# Antibody Fv design against a bacterial methylated-DNA--[protein]-cysteine S-methyltransferase

Target sequence: MQKPYSERPITSFQKRVAEAVKKIPRGETRTYQDVAEMIGQPFACRAVGNALNKNRNPNVPCHRVIRSDGSLGGYGMGGAEQKRRRLKEEGVDI

Starting Fv, numbered sequentially along each chain (H: heavy, L: light; target residues carry no prefix): VH: QVQLQETGGGLVQPGGSMKISCVTSGFSFRNDRMSWVRQSPGKGLEWVAEIFGYFAFHTTYYAPSVKGRFTVSRDDSQNMVYLQMNNLRAEDTGIYYCAQINRGNRSMEYWGQGTTVTVSS VL: DIVLTQTPLTLPVSPGQRATISCRASQSLEYYDEDVVNWYQQKPGQPPKLLVHAADNLASGVPARFSGSGSGTDFTLTIHPVEPEDFATYYCQQYPSRPWTFGGGTKLEIK

Predicted structure:
């Protein structure tokens, strides 16, 4: 049995970000700006990044969120090389 | 060059319905956020509704004054935005503009010429 | 709803002079280190035209005689020197909180 990933209450903002990111299909990416728009807060791009960096729930595909210049950004579940590997496994050309 | 053009305005009785359209060209429409803004002598400029792009799953938001009565939609293949207006009231009278919201600066950078909706008995 | 109050309602100026238009918000417009206020110009029979975004950034193609400033609840659009083509109505707008709201407008008139 896997244990729950987070032991602390997440904020309402973090929850909205996680739910938006779950909608990103396998094999696709979104930018942090795209996620900010998904949650209706287009000015919150940096806050989206902070929320995703704190995520430890493996069911939230944070690896599918990248920077607008195409660079990977952070990834709390193994760093940028793990993020690249997961994206390549999904067919994303990075 | 960016162009936006609204059509479909006219005279309608209170309680009636009307659909207005905005055709766009000259920019990458698919992922741009689009907005409807109306203008009247009594209320000035009033934001009405917005619809996000394909990457944001076409999420929509409405001003409280129109929520439940108006529906914004888009057709990315035709570069069109629509506003379905139901149960129209006298206070809905005005010039309706569509506007493209620039993703980088989050402003209404390009506006159409507007179409006039008159709600009068 | 955030109320934007513009003053003055009408601003008579002569070409060559400085025009200063004020926009005051009912609450702070600071959002993630940005002041999210836009300024638009509107001439009769035309749609609004973007002049300034994020309080102090000129939109593409806008002459340098226009400038925006301010923070928090108090914002200013300045035109110096005023040119004949600048006589129009100017609107501020906020974006941090839905519904997105506009100021009531300031009409710049020839003195």
């Amino acid at each position: 049995m896997q244990k729950p990933y987070s032991e602390r209450p997440i904020t309402s903002f973090q929850k909205r970000v996680a739910e938006a990111v779950k909608k990103i299909p396998r094999g696709e990416t979104r930018t942090y700006q795209d996620v900010a728009e998904m949650i209706g807060q287009p000015f919150a791009c940096r806050a989206v990044g902070n929320a995703l960096n704190k995520n430890r729930n493996p069911n939230v595909p944070c690896h599918r969120v990248i920077r607008s210049d195409g660079s990977l950004g952070g990834y709390g579940m193994g760093g940028a090389e793990q993020k690249r590997r997961r994206l390549k496994e999904e067919g994303v050309d990075i | 060059q960016v162009q936006l053009q609204e059509t479909g305005g006219g005279l309608v009785q209170p309680g009636g319905s009307m659909k207005i359209s905005c055709v766009t060209s000259g920019f990458s429409f698919r992922n741009d956020r689009m907005s409807w803004v109306r203008q009247s002598p009594g209320k000035g400029l009033e934001w009405v509704a917005e619809i996000f792009g394909y990457f944001a799953f076409h999420t929509t938001y409405y001003a409280p004054s129109v929520k439940g009565r108006f529906t914004v939609s888009r057709d990315d293949s035709q570069n069109m935005v629509y506003l379905q207006m139901n149960n129209l009231r006298a206070e809905d009278t005005g010039i309706y503009y569509c506007a493209q919201i620039n993703r980088g600066n989050r402003s209404m950078e390009y506006w159409g010429q507007g179409t006039t909706v008159t709600v009068s008995s | 709803d955030i109320v934007l109050t513009q003053t003055p309602l009408t601003l008579p100026v002569s070409p060559g002079q400085r025009a200063t238009i004020s926009c005051r918000a009912s609450q702070s417009l600071e959002y993630y280190d940005e002041d999210v206020v836009n300024w638009y110009q509107q001439k009769p029979g035309q749609p609004p035209k973007l002049l300034v975004h994020a309080a102090d950034n000129l939109a593409s193609g806008v002459p340098a005689r226009f400038s925006g400033s301010g923070s928090g609840t108090d914002f200013t659009l300045t035109i110096h020197p005023v040119e004949p083509e600048d006589f129009a109505t100017y609107y501020c707008q906020q974006y941090p909180s839905r519904p997105w709201t506009f100021g009531g407008g300031t009409k710049l008139e020839i003195k």

All structures and binding outcomes described here were predicted computationally, and none was measured.

## The CDR-H2 and CDR-L1 contacts

The first variant, H:F57W/L:Y31L/L:D33Y, had weaker predicted binding than the starting design. Originally, H:F57 lay against K23 and M38, L:Y31 touched F43 and hydrogen-bonded to Q41, and L:D33 formed a salt bridge with R46. The variant could not be placed reliably, so the loss of these polar contacts was only one possible cause.

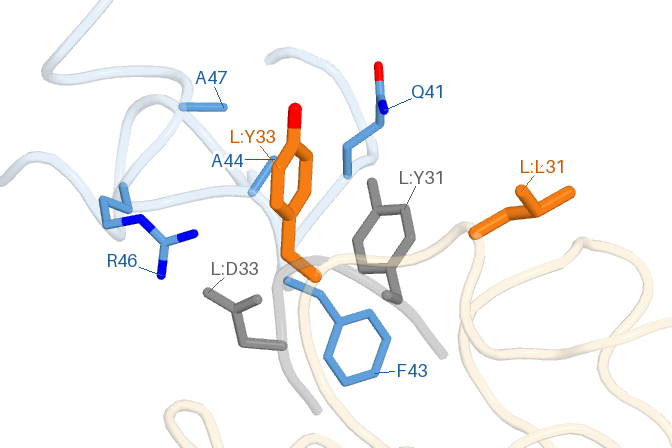
L:D33Y and L:Y31L overlaid on the earlier pose near Q41, F43 and R46, with old side chains in gray, new ones in orange and target residues in blue. Here and below, any dashes link polar atoms that lie close in one sampled model; the description keeps to bonds found in a majority of the models.

With H:F55S/L:V36L, the modelled interface improved, and this variant became the parent sequence, the best design so far and the basis for further edits. H:S55 retained the backbone hydrogen bond to R30 and the contact with D34, giving up only the packing against R30. L:L36 met F43 as valine had. Nearby, H:F52 gained P42, L:Y31 traded its Q41 bond for contact with A44, and L:Y32 shifted from A44 to R46. Serine may have suited its charged surroundings, or leucine may have fitted F43 better, but the edits were not separated.

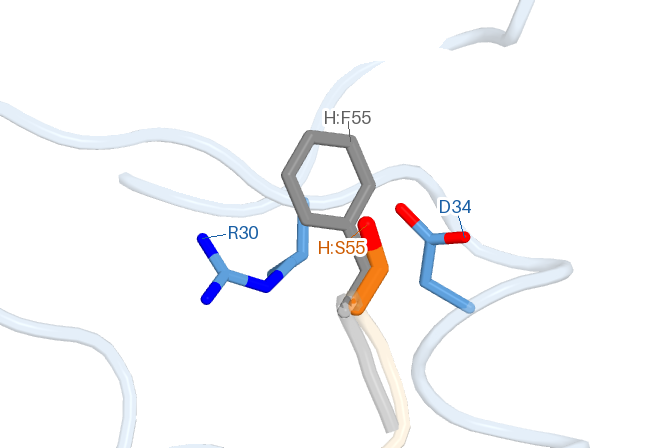
H:F55S beside R30 and D34.

## CDR-H3 and the surface around P42

H:R103N/H:R106L/L:Y32P was predicted to be highly damaging. In the parent sequence, H:R103 formed salt bridges with D34 and E37, H:R106 rested against F43, and L:Y32 contacted R46, A47 and N50. No dependable pose emerged. Removing the positive charge facing two acidic residues was a plausible cause, although proline could also have distorted CDR-L1.

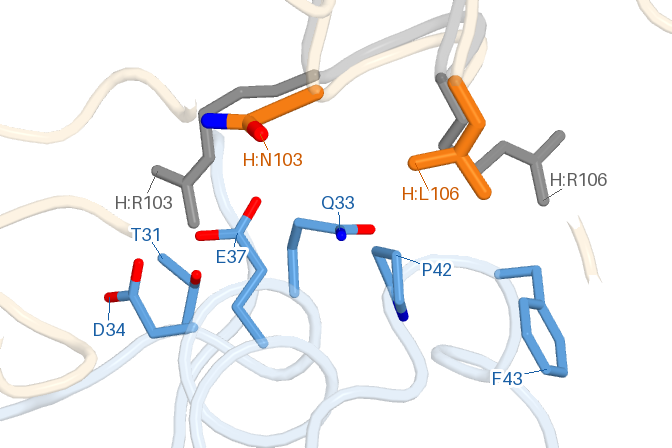
H:R103N and H:R106L superimposed on the earlier pose near D34, E37 and F43.

The single edit H:R33H in CDR-H1 made predicted binding much weaker. The arginine had touched P42, whereas the histidine variant had no well-defined placement. That contact hardly explained so large a loss, and the arginine's length or charge may have mattered in other ways.

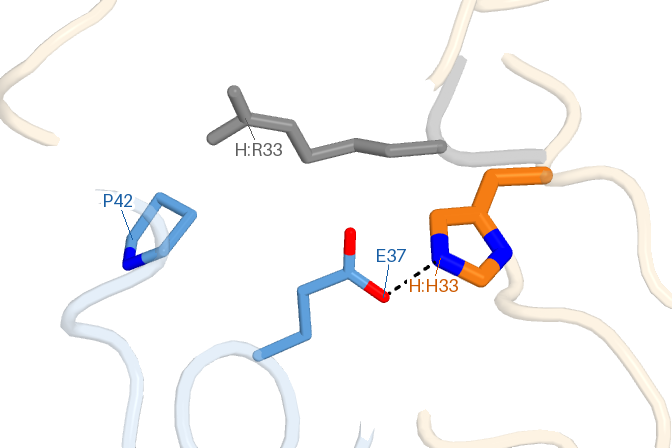
H:R33H near E37 and P42.

The modelled interface also deteriorated sharply with H:F52L/L:Y31L/L:Y95F. These edits altered the rings lying against E37 and P42 (H:F52), F43 and A44 (L:Y31), and F43 alone (L:Y95, in CDR-L3). The new arrangement was uncertain, so reduced aromatic coverage remained a tentative explanation.

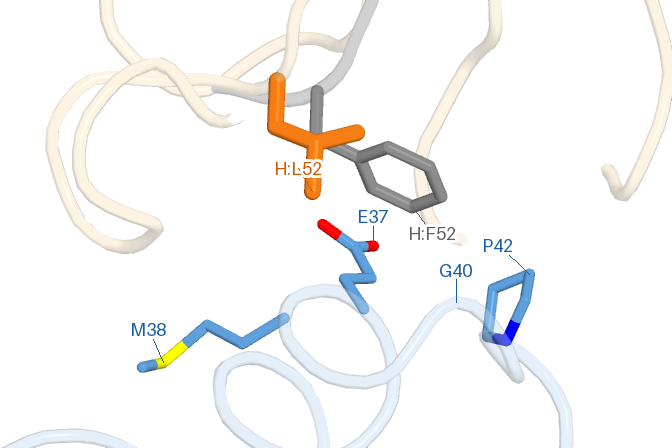
H:F52L near E37 and P42.

H:R106Y/L:Y32D/L:D33G was predicted to be advantageous and became the parent sequence. H:Y106 covered both P42 and F43, where arginine had reached only F43, although H:R33 lost its contact with P42. In CDR-L1, the salt bridge to R46 passed from L:D33 to L:D32, while L:G33 made no persistent contact and the former tyrosine's contacts with A47 and N50 disappeared. The gain could have come from the ring spanning a hydrophobic patch, the relocated charge, or both.

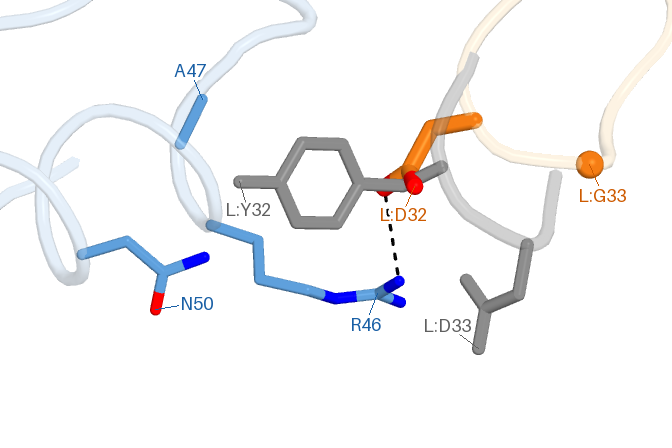
L:Y32D and L:D33G near R46, A47 and N50.

The predicted effect of H:F52L/L:Y31N was strongly negative. H:L52 kept E37 but lost P42, and L:N31 only grazed F43, where tyrosine had covered F43 and A44. H:A56 also left E37 and M38. New contacts, including hydrogen bonds from H:S55 to D34 and from H:Y61 to the E37 backbone, apparently did not compensate for the poorer packing.

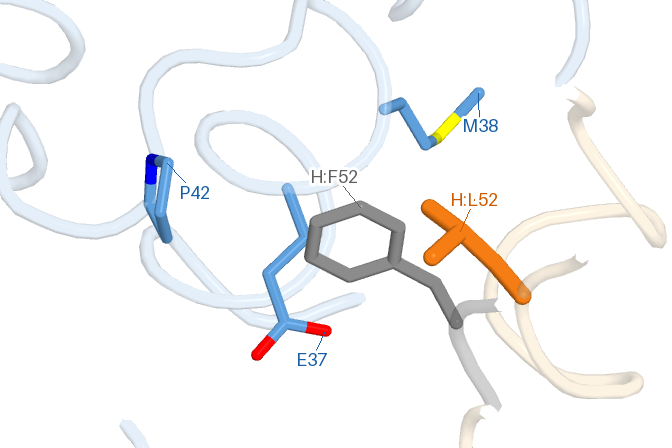
H:F52L beside E37, M38 and P42.

## The aromatic residues of CDR-H2

H:F57Y was predicted to be deleterious. The tyrosine preserved the contacts with K23 and M38 and added a hydrogen bond to the K23 backbone, so the contacts did not explain the decline. Partly burying a hydroxyl may have cost more than the bond returned.

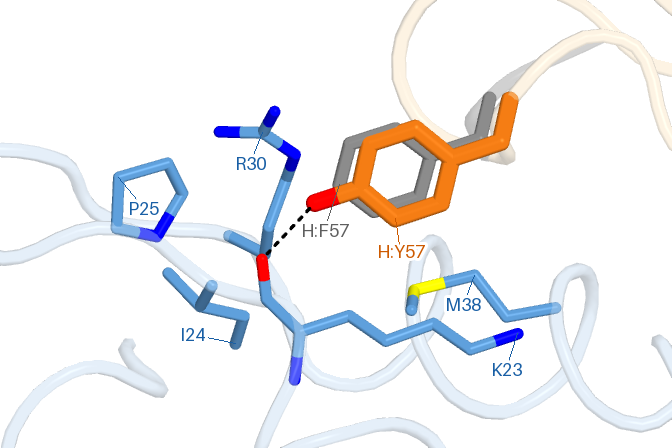
H:F57Y near K23, P25 and M38.

H:F57W, now tested alone, gave far weaker predicted binding than the parent sequence. The indole kept M38 but met R30 instead of K23, and H:S55 exchanged its packing against D34 for a hydrogen bond. Together with the tyrosine result, this suggested a site poorly suited to anything larger or more polar than phenylalanine.

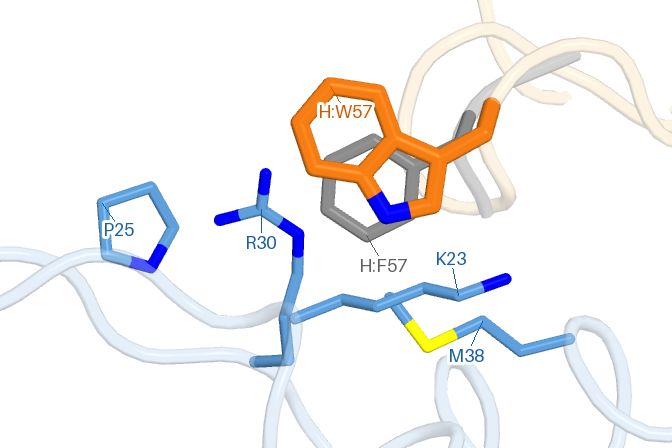
H:F57W near K23, R30 and M38.

For H:F52Y, the predicted effect was positive, and the edit was carried into the parent sequence. Tyrosine lay against E37 and P42 just as phenylalanine had, and no new contact accounted for the gain. Its hydroxyl may have suited the polar surroundings of E37 while the ring maintained the packing.

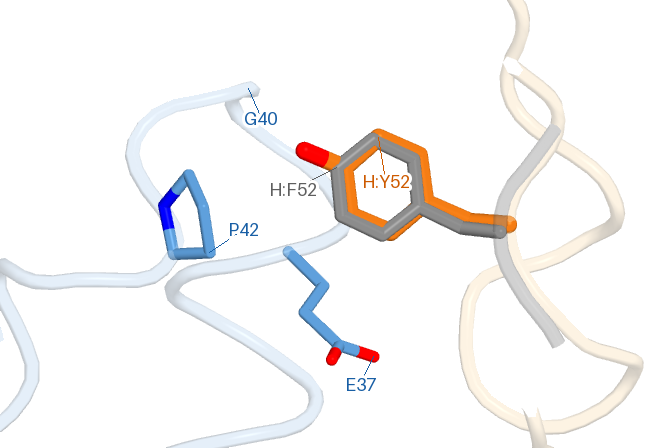
H:F52Y beside E37, G40 and P42.

## The F43 patch and the edges of the interface

The modelled interface deteriorated with L:W100K in CDR-L3. Tryptophan had rested against F43, whereas lysine formed no lasting contact with the target. A flexible, charged side chain was probably a poor substitute for a broad ring at this hydrophobic site.

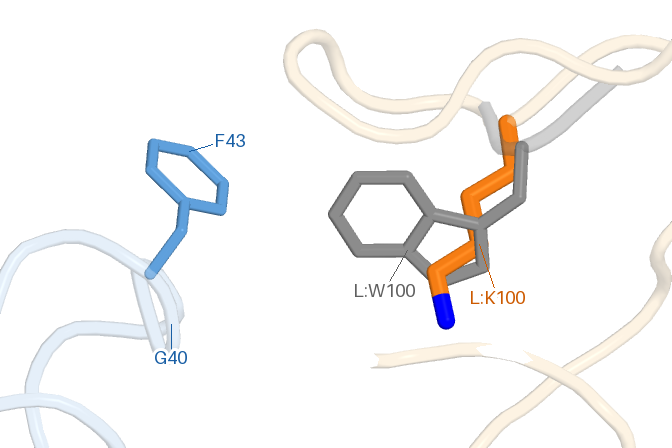
L:W100K near G40 and F43.

H:Y54E in CDR-H2 was predicted to be neutral and was not retained. Neither side chain engaged the target consistently, and a new hydrogen bond between H:S55 and D34 brought no evident benefit.

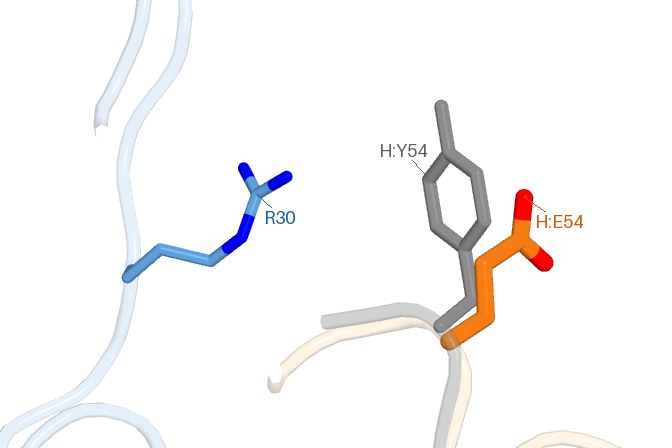
H:Y54E in the vicinity of R30.

Predicted binding was weaker with L:Y31A. Alanine still touched F43 but no longer reached A44. This isolated edit suggested that the tyrosine contributed by spreading across both residues.

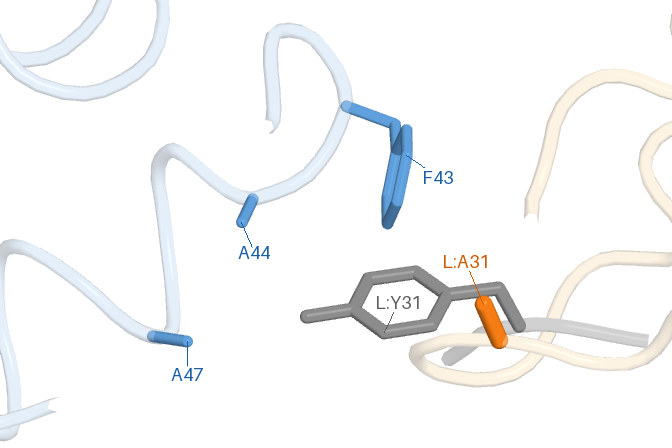
L:Y31A near F43, A44 and A47.

H:F57L/H:G104P was predicted to be severely damaging. Leucine maintained the contacts with K23 and M38, while proline lost the marginal contact that glycine had made with Q33. These small differences did not explain the outcome. Proline may have strained CDR-H3, or leucine may have filled its site less well than a flat ring.

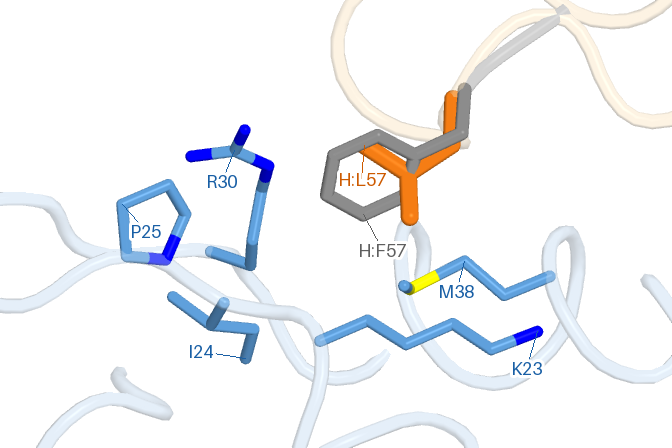
H:F57L near K23, P25 and M38.

H:Y54E/H:S107A was predicted to be tolerated, without improving on the parent sequence, which was kept. Neither position held a stable target contact before or after, although H:S55 again bonded to D34. Both appeared peripheral to the interface.

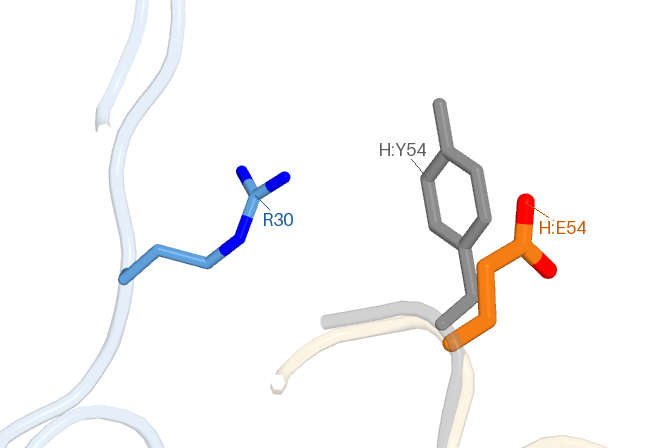
H:Y54E with the target's R30.

With H:Y54H/L:Y31R, the modelled interface deteriorated greatly. H:H54 stayed clear of the target, as tyrosine had, while L:R31 lost both F43 and A44. The salt bridge between L:D32 and R46 also vanished, although H:Y106 gained a hydrogen bond to the P42 backbone. The light-chain edit was the likelier cause, since it removed a useful ring and introduced a positive charge near R46.

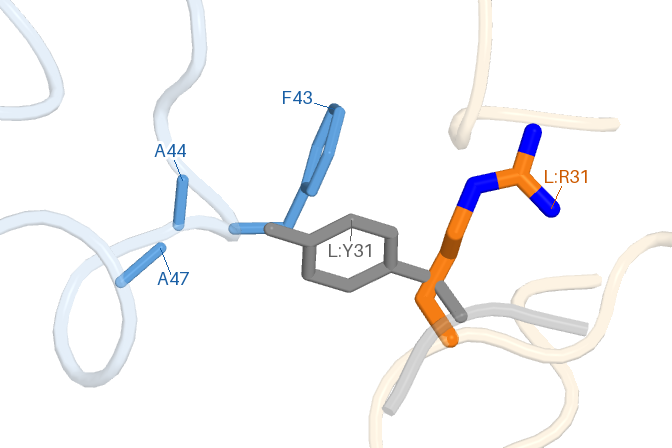
L:Y31R near F43, A44 and A47.

H:F57I/H:Y106R/L:Y95T had a strongly negative predicted effect. It removed the ring against K23 and M38, the ring over P42 and F43, and the light contact of L:Y95 with F43. The complex could not be modelled with confidence, and the loss could not be assigned to any one edit.

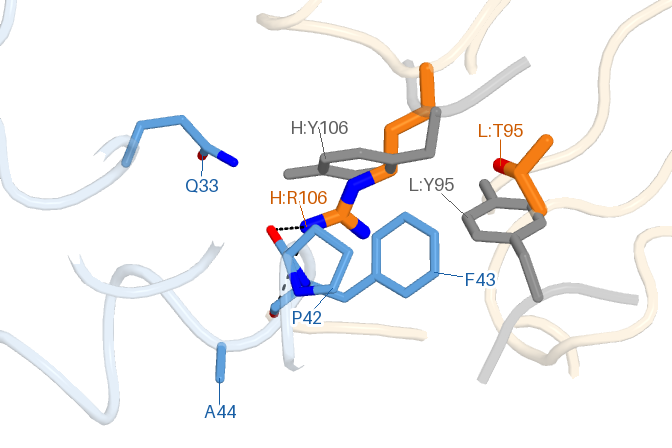
H:Y106R and L:Y95T near P42, F43 and A44.

## The resulting design and the target's preferences

The best design combined H:F52Y/H:F55S/H:R106Y with L:Y32D/L:D33G/L:V36L. Its predicted binding was far stronger than that of the starting Fv, and its interface was modelled with moderate confidence.

Final sequence: VH: QVQLQETGGGLVQPGGSMKISCVTSGFSFRNDRMSWVRQSPGKGLEWVAEIYGYSAFHTTYYAPSVKGRFTVSRDDSQNMVYLQMNNLRAEDTGIYYCAQINRGNYSMEYWGQGTTVTVSS VL: DIVLTQTPLTLPVSPGQRATISCRASQSLEYDGEDLVNWYQQKPGQPPKLLVHAADNLASGVPARFSGSGSGTDFTLTIHPVEPEDFATYYCQQYPSRPWTFGGGTKLEIK

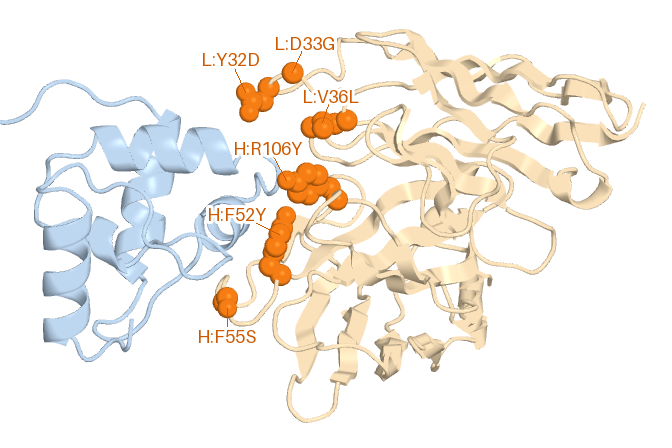
The whole final complex, with the target in pale blue, the Fv in pale orange and side chains differing from the start as orange spheres.

The predictions favored aromatic and hydrophobic coverage of the target's P42–F43–A44 loop, supplied by H:Y52, H:Y106, L:Y31, L:L36 and L:W100. Single edits supported tyrosine at H:52 and L:31, tryptophan at L:100, and arginine at H:33, which again touched P42 in the final model. Against K23 and M38, phenylalanine at H:57 fared better than either tyrosine or tryptophan.

Around this core, the favored design matched the target's charges, with H:R103 facing D34 and E37 and L:D32 facing R46. It also hydrogen-bonded to R30 through the backbone of H:S55, and to the backbone around G40 through the framework residue H:Y61 and L:R98. The individual value of these polar contacts was not isolated.

The predictions argued against small or charged replacements for the rings around F43, extra bulk at H:57 and histidine at H:33. Variants that replaced H:F52 with leucine, removed H:R103 or introduced proline at L:32 or H:104 also fared poorly, though always alongside other edits. H:54 and H:107 offered little to gain with the residues tried, and an added hydrogen bond was no guarantee of stronger predicted binding.